# A nanobody meets the helices of an HMA domain

How does a protein grip a surface where oily side chains lie among carboxylates? Covering a leucine releases water and is usually favorable, but covering an aspartate is costly unless the binder supplies a polar partner. That was the problem posed by a helical site on our target, an HMA domain-containing protein from Marinomonas. Structures and binding effects alike came from computational prediction, and none was measured in a laboratory.

Here was the target: MNLAFCHTVRLKFKQISSVDESLVMACLGQLEYVDRIHFESKKSIISFRYDASQLELDIVIDVLDALGIRLYRDSYWWRCKLAFVYYLERNIRSNARHVPHCCGKPPNGLRR

And here was the starting nanobody: EVQLVESGGGLVQAGGSLRLSCVASGITTPMYLSAWYRQPPGNERDWVATIVGTRTNYADSVKGRFTVSRDNAKNTLYLQMNSLEPEDTATYYCWDQPDRIWGQGTLVTVSS

Predicted complex (target, then binder):
Amino acid sequence: MNLAFCHTVRLKFKQISSVDESLVMACLGQLEYVDRIHFESKKSIISFRYDASQLELDIVIDVLDALGIRLYRDSYWWRCKLAFVYYLERNIRSNARHVPHCCGKPPNGLRR
Amino acid sequence: EVQLVESGGGLVQAGGSLRLSCVASGITTPMYLSAWYRQPPGNERDWVATIVGTRTNYADSVKGRFTVSRDNAKNTLYLQMNSLEPEDTATYYCWDQPDRIWGQGTLVTVSS
Repeated sequence: MNLAFCHTVRLKFKQISSVDESLVMACLGQLEYVDRIHFESKKSIISFRYDASQLELDIVIDVLDALGIRLYRDSYWWRCKLAFVYYLERNIRSNARHVPHCCGKPPNGLRR
Repeated sequence: EVQLVESGGGLVQAGGSLRLSCVASGITTPMYLSAWYRQPPGNERDWVATIVGTRTNYADSVKGRFTVSRDNAKNTLYLQMNSLEPEDTATYYCWDQPDRIWGQGTLVTVSS
């Protein structure tokens, strides 16, 4: 795990209390490149650090979804925060590769 | 190549039972975090049930009626569906964490 490419995220989820926290810790603990997992159960927030050069945030989100813990997207603030996390992930991954794309331009999504 | 193949779907009357199977081929590690999802016609894919090691978790809508199990010697995930209701009509998919892939699905139709 390369600390230069790690970032810490704090994300809100819909139904944390429906799943045993020890089970979630066991599942996330089997993922390489994820550590410092913390639950704020009253706020339905899960925080963790991951190496964005080796692991996509979507992998962590998919594991949680498969446990029945769906990502909260209902408010504008949390959607904007999520978009910022993906933006940082993309930048970290681009820096880790050392291979330029589109002459140094950031990736252009369909809606951009 | 890793493949997930669901089977066991069909037409069943309300109150009936069905057992779905999901056979994984080409995997290099035993299944650990596996899940069933379903997609009702015209709707998004919803989480149904999960097995992690020997522990299980269920969506509220199926709790007490559905049972997930796994046979790692056969690399097969099972979903026993009892007391079926017309609202259970959907295409059922299995999902497995190590490869994060989906099968093609098996259609379950519950008639009233």

Numbering ran sequentially along each chain, rather than by an antibody scheme. At the outset, the binder's framework residues Tyr37 and Trp47 met the target from Asp65 to Gly68. Among its three binding loops, CDR1 reached target Gln30, Ala66 and Leu67, CDR2 extended to Asp20, Leu23 and Cys27, and CDR3 lay along the helix bearing Ile59 and Asp62. A script chose the replacements, making each mutant from the best design so far.

## The loops over the helical face

The first mutant paired Y32S with N57A, and the bottom line was improved predicted binding. Binder Tyr32 had rested against target Gln30, whereas serine found no steady partner. Binder Asn57 had hydrogen-bonded to the backbone of target Leu67, whereas alanine only grazed Leu23. Some packing elsewhere disappeared too, while the backbone of binder Arg45 gained a hydrogen bond to target Arg70. These changes, mostly losses, did not readily explain the improvement. Both replacements were carried forward.

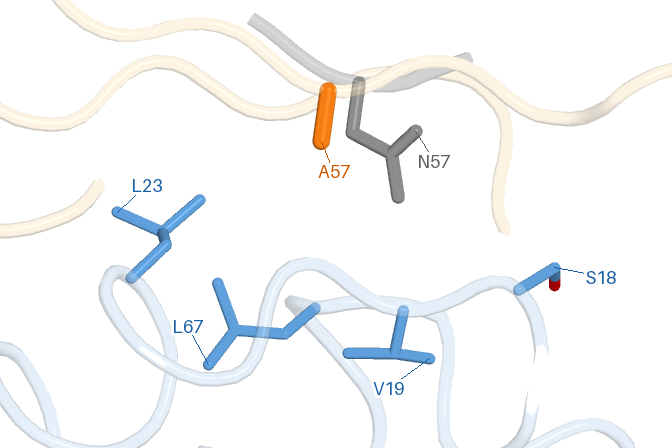
N57A, with the old side chain in gray, the new one in orange, and target residues including Leu23 and Leu67 in blue. Dashes in these pictures mark polar contacts in a single prediction; some don't hold up in repeat predictions, and the text doesn't count them.

With S32R, L33A, A35I and R100T, predicted engagement with the target faded sharply. The binder could no longer be placed with confidence. Its Leu33 had leaned on target Leu67, and its Arg100 had covered Ile59 while pairing with Asp62. Shortening either could have hurt, as could added bulk at the other positions.

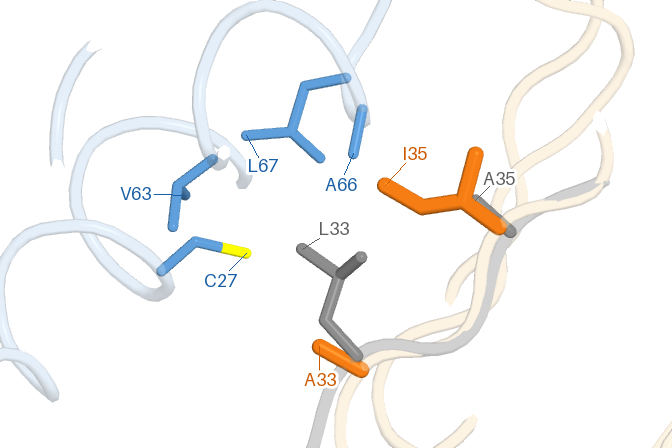
L33A and A35I near target Val63, Ala66 and Leu67, with the mutant laid onto the earlier pose.

The outcome of Q97E was a more stable modelled complex, and the replacement was kept. In the binder's CDR3, glutamine had packed against target Val63, while glutamate only brushed Val63 and Ile59. The two side chains have nearly the same shape, so the added negative charge may have mattered, but the contacts showed no partner for it.

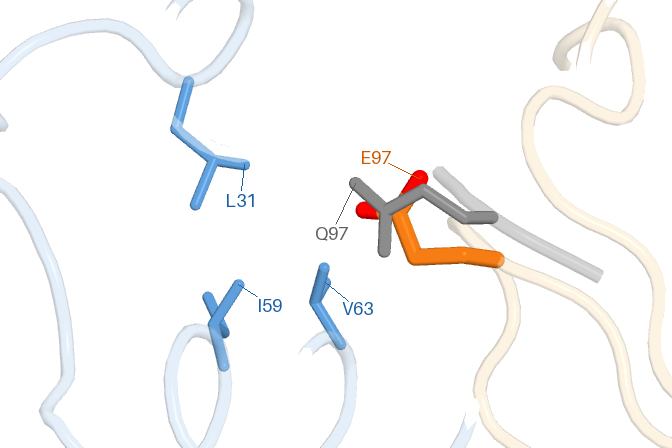
Q97E beside target Leu31, Ile59 and Val63.

The bottom line on S32Y, T50A, T56D and A57P was much poorer predicted binding. Binder Tyr32 settled against target Cys27 and Gln30, and binder Pro57 sat more firmly on target Leu23 than alanine had. However, binder Asp56 lost threonine's light touch on that leucine, and Ala50 lacked the hydroxyl that had bonded to the backbone of target Ala66. Perhaps that loss, or proline's constraint on CDR2, outweighed the extra packing.

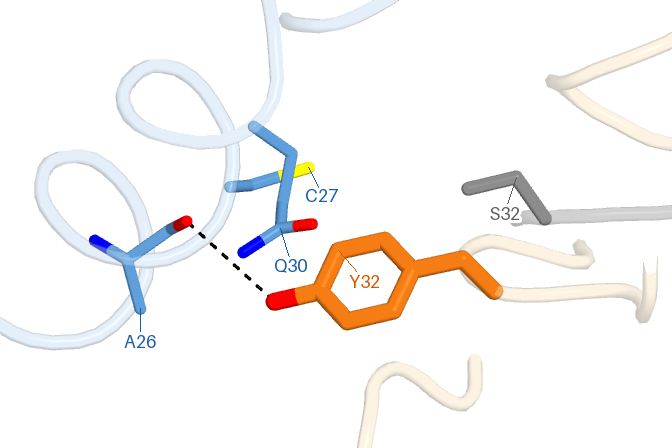
S32Y beside target Ala26, Cys27 and Gln30.

For S32Y with G53D, expected engagement remained about steady, and neither replacement was kept at this point. The binder's tyrosine merely skimmed target Gln30, as serine had, and position 53 in CDR2 had no lasting contact either way. Binder Thr50 and Val52 regained packing against target Ala66 and Leu23, without evident benefit.

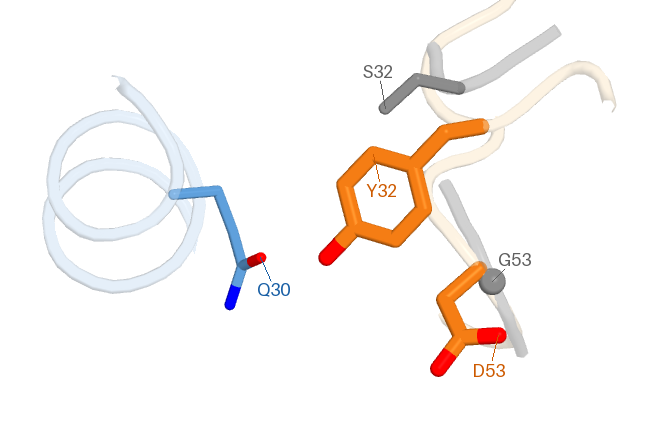
S32Y and G53D, shown with target Gln30.

## CDR2 and the region around target Asp20

R55V left the modelled complex greatly destabilized. Consider what binder Arg55 had been doing: its charged tip formed a salt bridge with target Asp20, it hydrogen-bonded to Ser22, and it lay against Leu23. Arginine's long hydrocarbon stem and polar end suited this mixed patch. Valine offered neither the reach nor the charge, which probably explained why no reliable pose emerged.

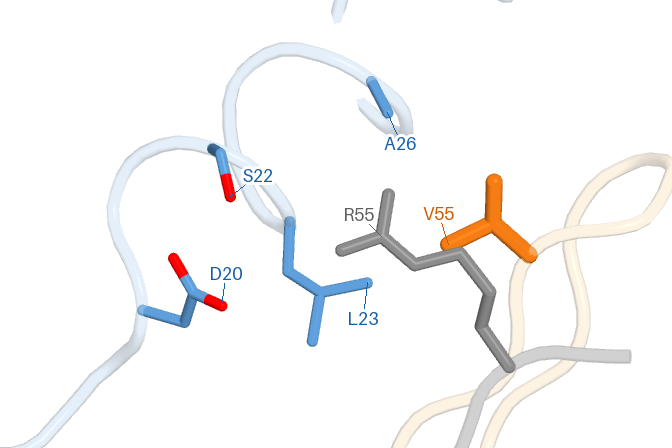
R55V beside target Asp20, Ser22 and Leu23.

For R55S with E97N, the bottom line was far poorer predicted binding. Again the binder's placement was uncertain. Serine was polar, but short and neutral, so it could not reproduce the salt bridge to target Asp20. Asparagine also removed the charge of binder Glu97, which had lightly touched target Ile59 and Val63, so both replacements may have contributed.

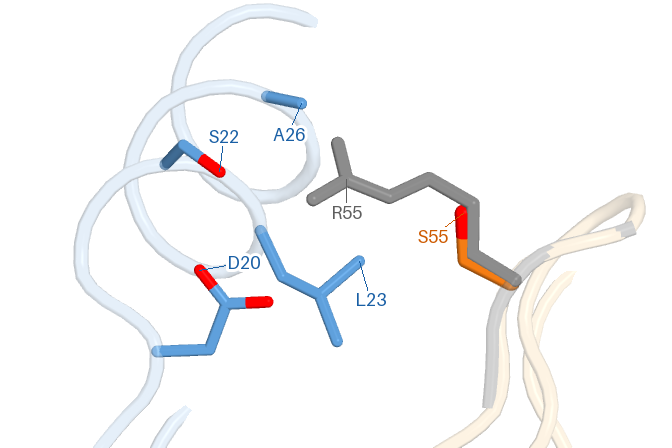
R55S near target Asp20, Ser22 and Leu23, with the mutant superimposed on the earlier pose.

## CDR1, CDR3 and the region around target Gln30

Next came T28I, S32Y, G53D and P98E, and this mutant's predicted engagement intensified. Where binder Ser32 had grazed target Gln30, tyrosine now hydrogen-bonded to it and nestled against Gln30, Leu110 and Arg112, bringing in the target's C-terminal tail. Binder Glu98 just reached target Arg112, where proline had made no steady contact. Binder positions 28 and 53 still had no regular partners, and its Leu33 left target Leu67.

Recall that S32Y and G53D by themselves had made little difference. T28I, P98E or both were therefore needed for the gain, and one plausible reading was that Glu98 attracted the positively charged tail toward the tyrosine. All four replacements entered the best design so far.

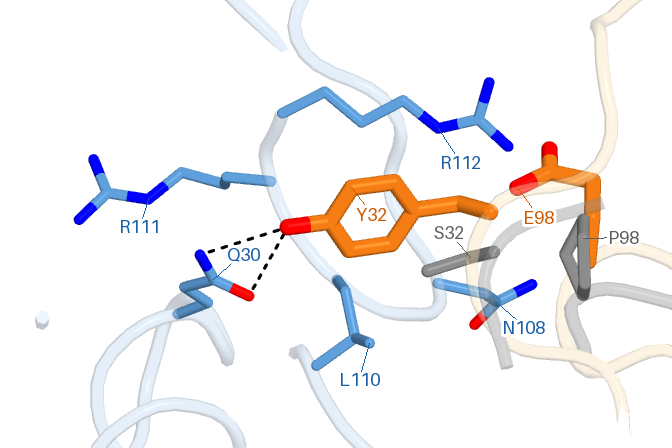
S32Y and P98E with target Gln30, Leu110, Arg111 and Arg112.

The outcome of Y32S with R100L was a much less stable computed complex, with no dependable pose. Serine removed the ring that had joined target Gln30 to the tail. Leucine might still have covered target Ile59, but it could not pair with Asp62 as arginine had. The cost of each replacement could not be separated.

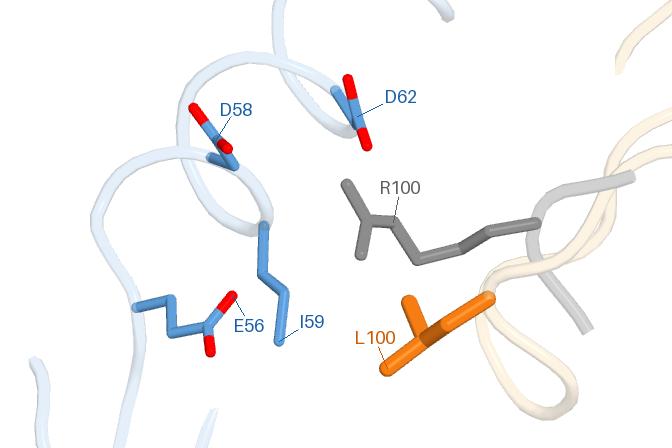
R100L beside target Glu56, Asp58, Ile59 and Asp62.

M31D, L33W, A35F and T50V added up to far poorer predicted binding. Previously, binder Met31 and Leu33 had touched the target's tail, while Ala35 and Thr50 had faced its Ala66. Now the binder sat elsewhere, with Trp33 and Phe35 on a patch around target Phe84, which Val50 also brushed. Binder Asp31 bonded to target Ser47 but approached the like charge of Glu40. The large rings may have fitted the original site badly, and valine could not keep threonine's hydrogen bond.

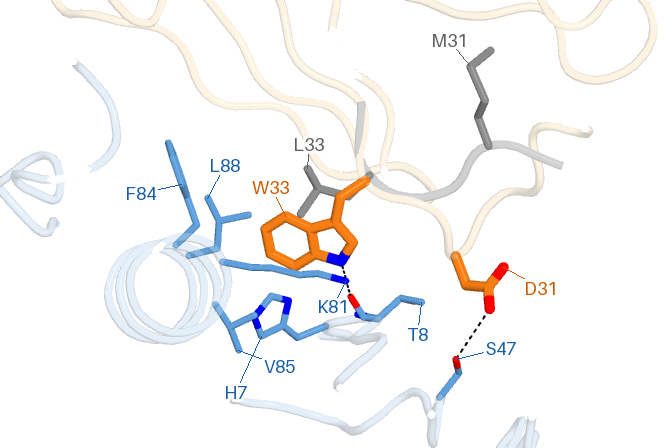
L33W and M31D near target His7, Ser47, Lys81 and Phe84, with the old binder laid onto the new pose.

With T29S and Y32D, expected engagement faded. Binder position 29 lost a faint contact with target Arg112, and Asp32 kept none of tyrosine's interactions with target Gln30, Leu110 and Arg112. A negative charge might have seemed a good match for that tail, but it apparently could not stand in for a broad ring, at least alongside T29S.

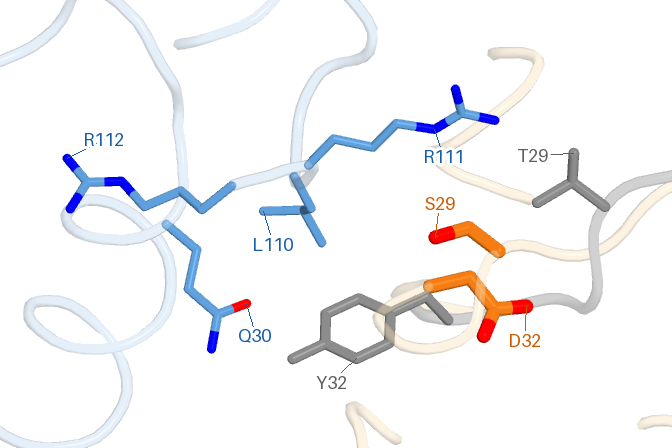
Y32D and T29S with target Gln30, Leu110 and Arg112.

## Around the target's aspartates

The outcome of R55F was a strongly destabilized modelled complex. Phenylalanine retained none of arginine's contacts with target Asp20, Ser22 or Leu23. The binder shifted, and its Trp95 came away from target Ala66, suggesting that Arg55 had helped position the wider interface.

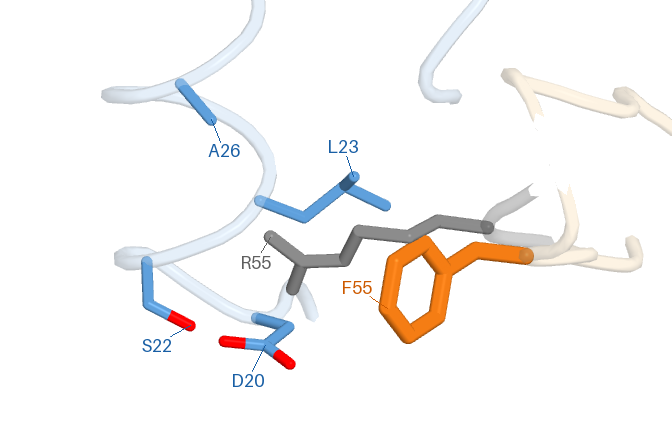
R55F with target Asp20, Ser22, Leu23 and Ala26.

The bottom line on Y32W, R55H, E98R and R100L was much weaker predicted binding. Binder Trp32 lay on target Cys27 and Gln30 without the tail, while His55 and Arg98 found no steady partners. Binder Leu100 packed against target Leu31 and Ile59, but the salt bridges to Asp20 and Asp62 were gone. The pose moved, and the binder's framework lost hydrogen bonds to target Asp65, Ala66 and Arg70. Fresh hydrophobic contacts seemed a poor exchange for these polar ones.

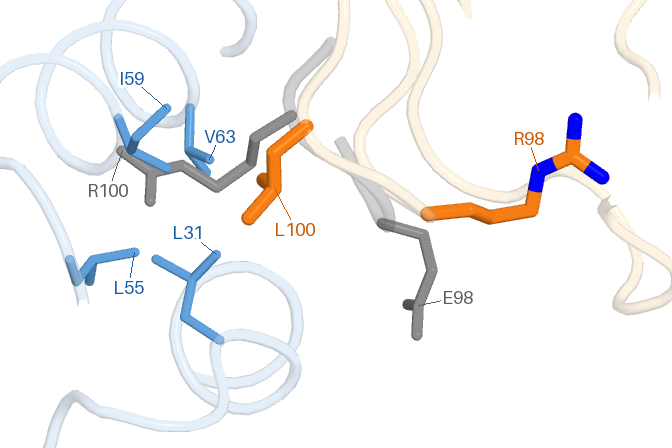
R100L and E98R near target Leu31, Ile59 and Val63, with the old binder superimposed on the new pose.

For P30V with R100Y, computed engagement fell steeply, and the binder had no trustworthy placement. The backbone of its Pro30 had hydrogen-bonded to target Arg112, and valine may have loosened that part of CDR1. Tyrosine, meanwhile, had no positive charge to offer target Asp62. Either change could have been responsible.

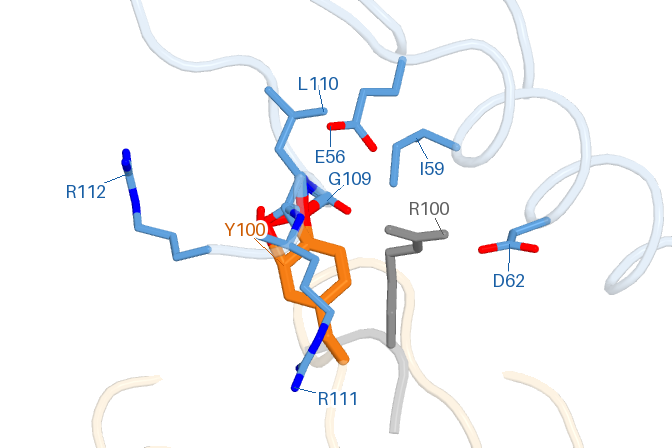
R100Y with target Ile59, Asp62 and the tail from Gly109 to Arg112.

R55L greatly destabilized the predicted complex. This mutant was instructive because leucine preserved the packing against target Leu23 while giving up the salt bridge to Asp20 and the hydrogen bond to Ser22. Hydrophobic contact alone thus appeared insufficient at this position.

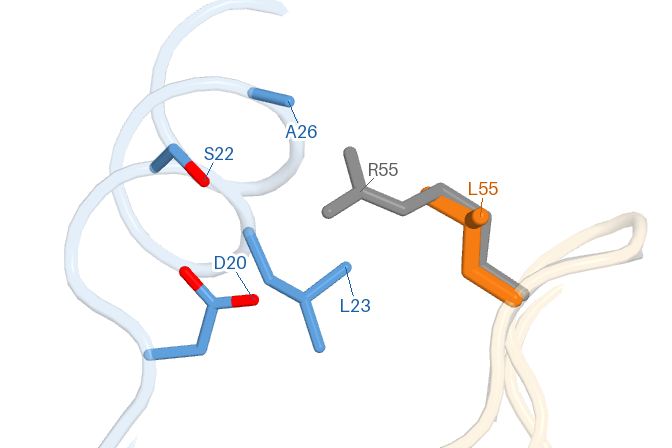
R55L beside target Asp20, Ser22 and Leu23.

## The surface near target Cys27

The bottom line on L33I was poorer predicted binding. Binder Leu33 had come to rest on target Leu110, whereas isoleucine met Cys27. Next door, binder Tyr32 lost its hydrogen bond to target Gln30, although Glu97 gained packing on target Val63. Simply moving a branch closer to the backbone may have disturbed the fit of CDR1.

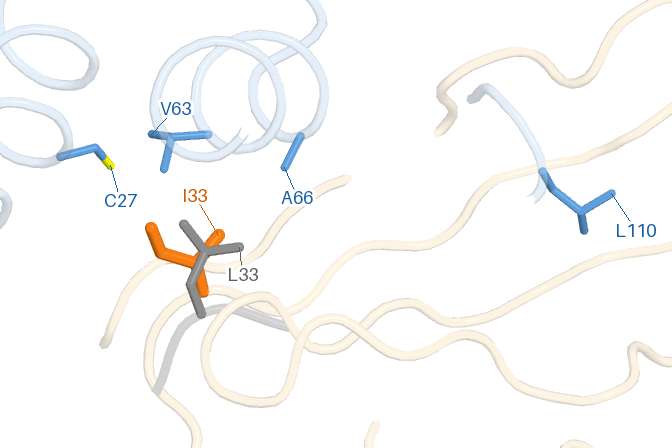
L33I among target Cys27, Val63, Ala66 and Leu110.

With T29H, Y32W, T50M and V52F, modelled engagement faded severely. As the binder shifted, its His29 lost touch with the tail and its Trp32 moved to target Ala66. Binder Met50 exchanged threonine's hydrogen bond to that alanine for packing on target Leu23 and Cys27, and position 52 moved from target Cys27 to Val63. Even the unchanged binder Arg55 lost its polar partners. The combined bulk probably displaced the loops.

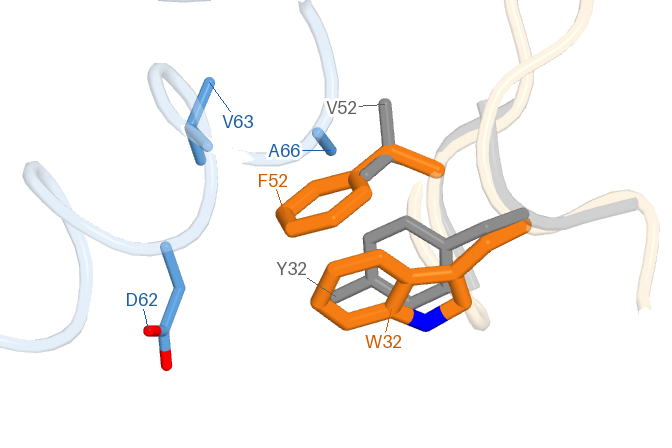
Y32W and V52F near target Asp62, Val63 and Ala66, with the old binder laid onto the new pose.

## The interface as a whole

The best design overall carried T28I, G53D, N57A, Q97E and P98E, with Tyr32 restored, and its predicted binding was far better than that of the starting nanobody.

Its sequence was: EVQLVESGGGLVQAGGSLRLSCVASGIITPMYLSAWYRQPPGNERDWVATIVDTRTAYADSVKGRFTVSRDNAKNTLYLQMNSLEPEDTATYYCWDEEDRIWGQGTLVTVSS

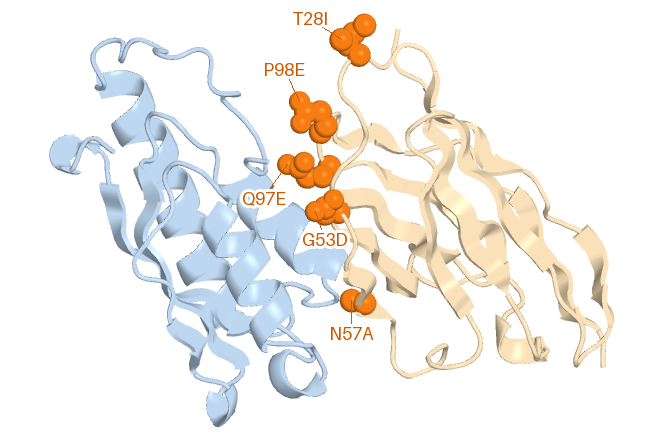
The final complex, with the target in pale blue, the binder in pale orange and side chains that differ from the start as orange spheres.

So what did this target want? In the confidently modelled final complex, binder Tyr37, Trp47 and Thr50 hydrogen-bonded to the backbone of target Ala66, while Trp47 and Trp95 packed around that alanine. Binder Arg45 and Asp46 held target Arg70. Of these binder residues, only Thr50 was varied, always with others, and the predictions favored keeping its small, hydroxyl-bearing side chain.

Most clearly, the predictions favored arginine at binder position 55, where one side chain served target Asp20, Ser22 and Leu23. They also favored arginine at position 100, facing target Ile59 and Asp62, although it was never replaced alone. Toward the target's tail, they preferred tyrosine at binder position 32, leucine over isoleucine at 33, and glutamate at 97, which ended up bonded to the backbone of target Leu110. Glutamate at 98 possibly helped as well.

The things to avoid, by these predictions, were stripping the charge from either of those two arginines and crowding several bulky residues into CDR1 and CDR2. The favored binder covered the target's oily side chains while giving the neighboring aspartates a positive partner.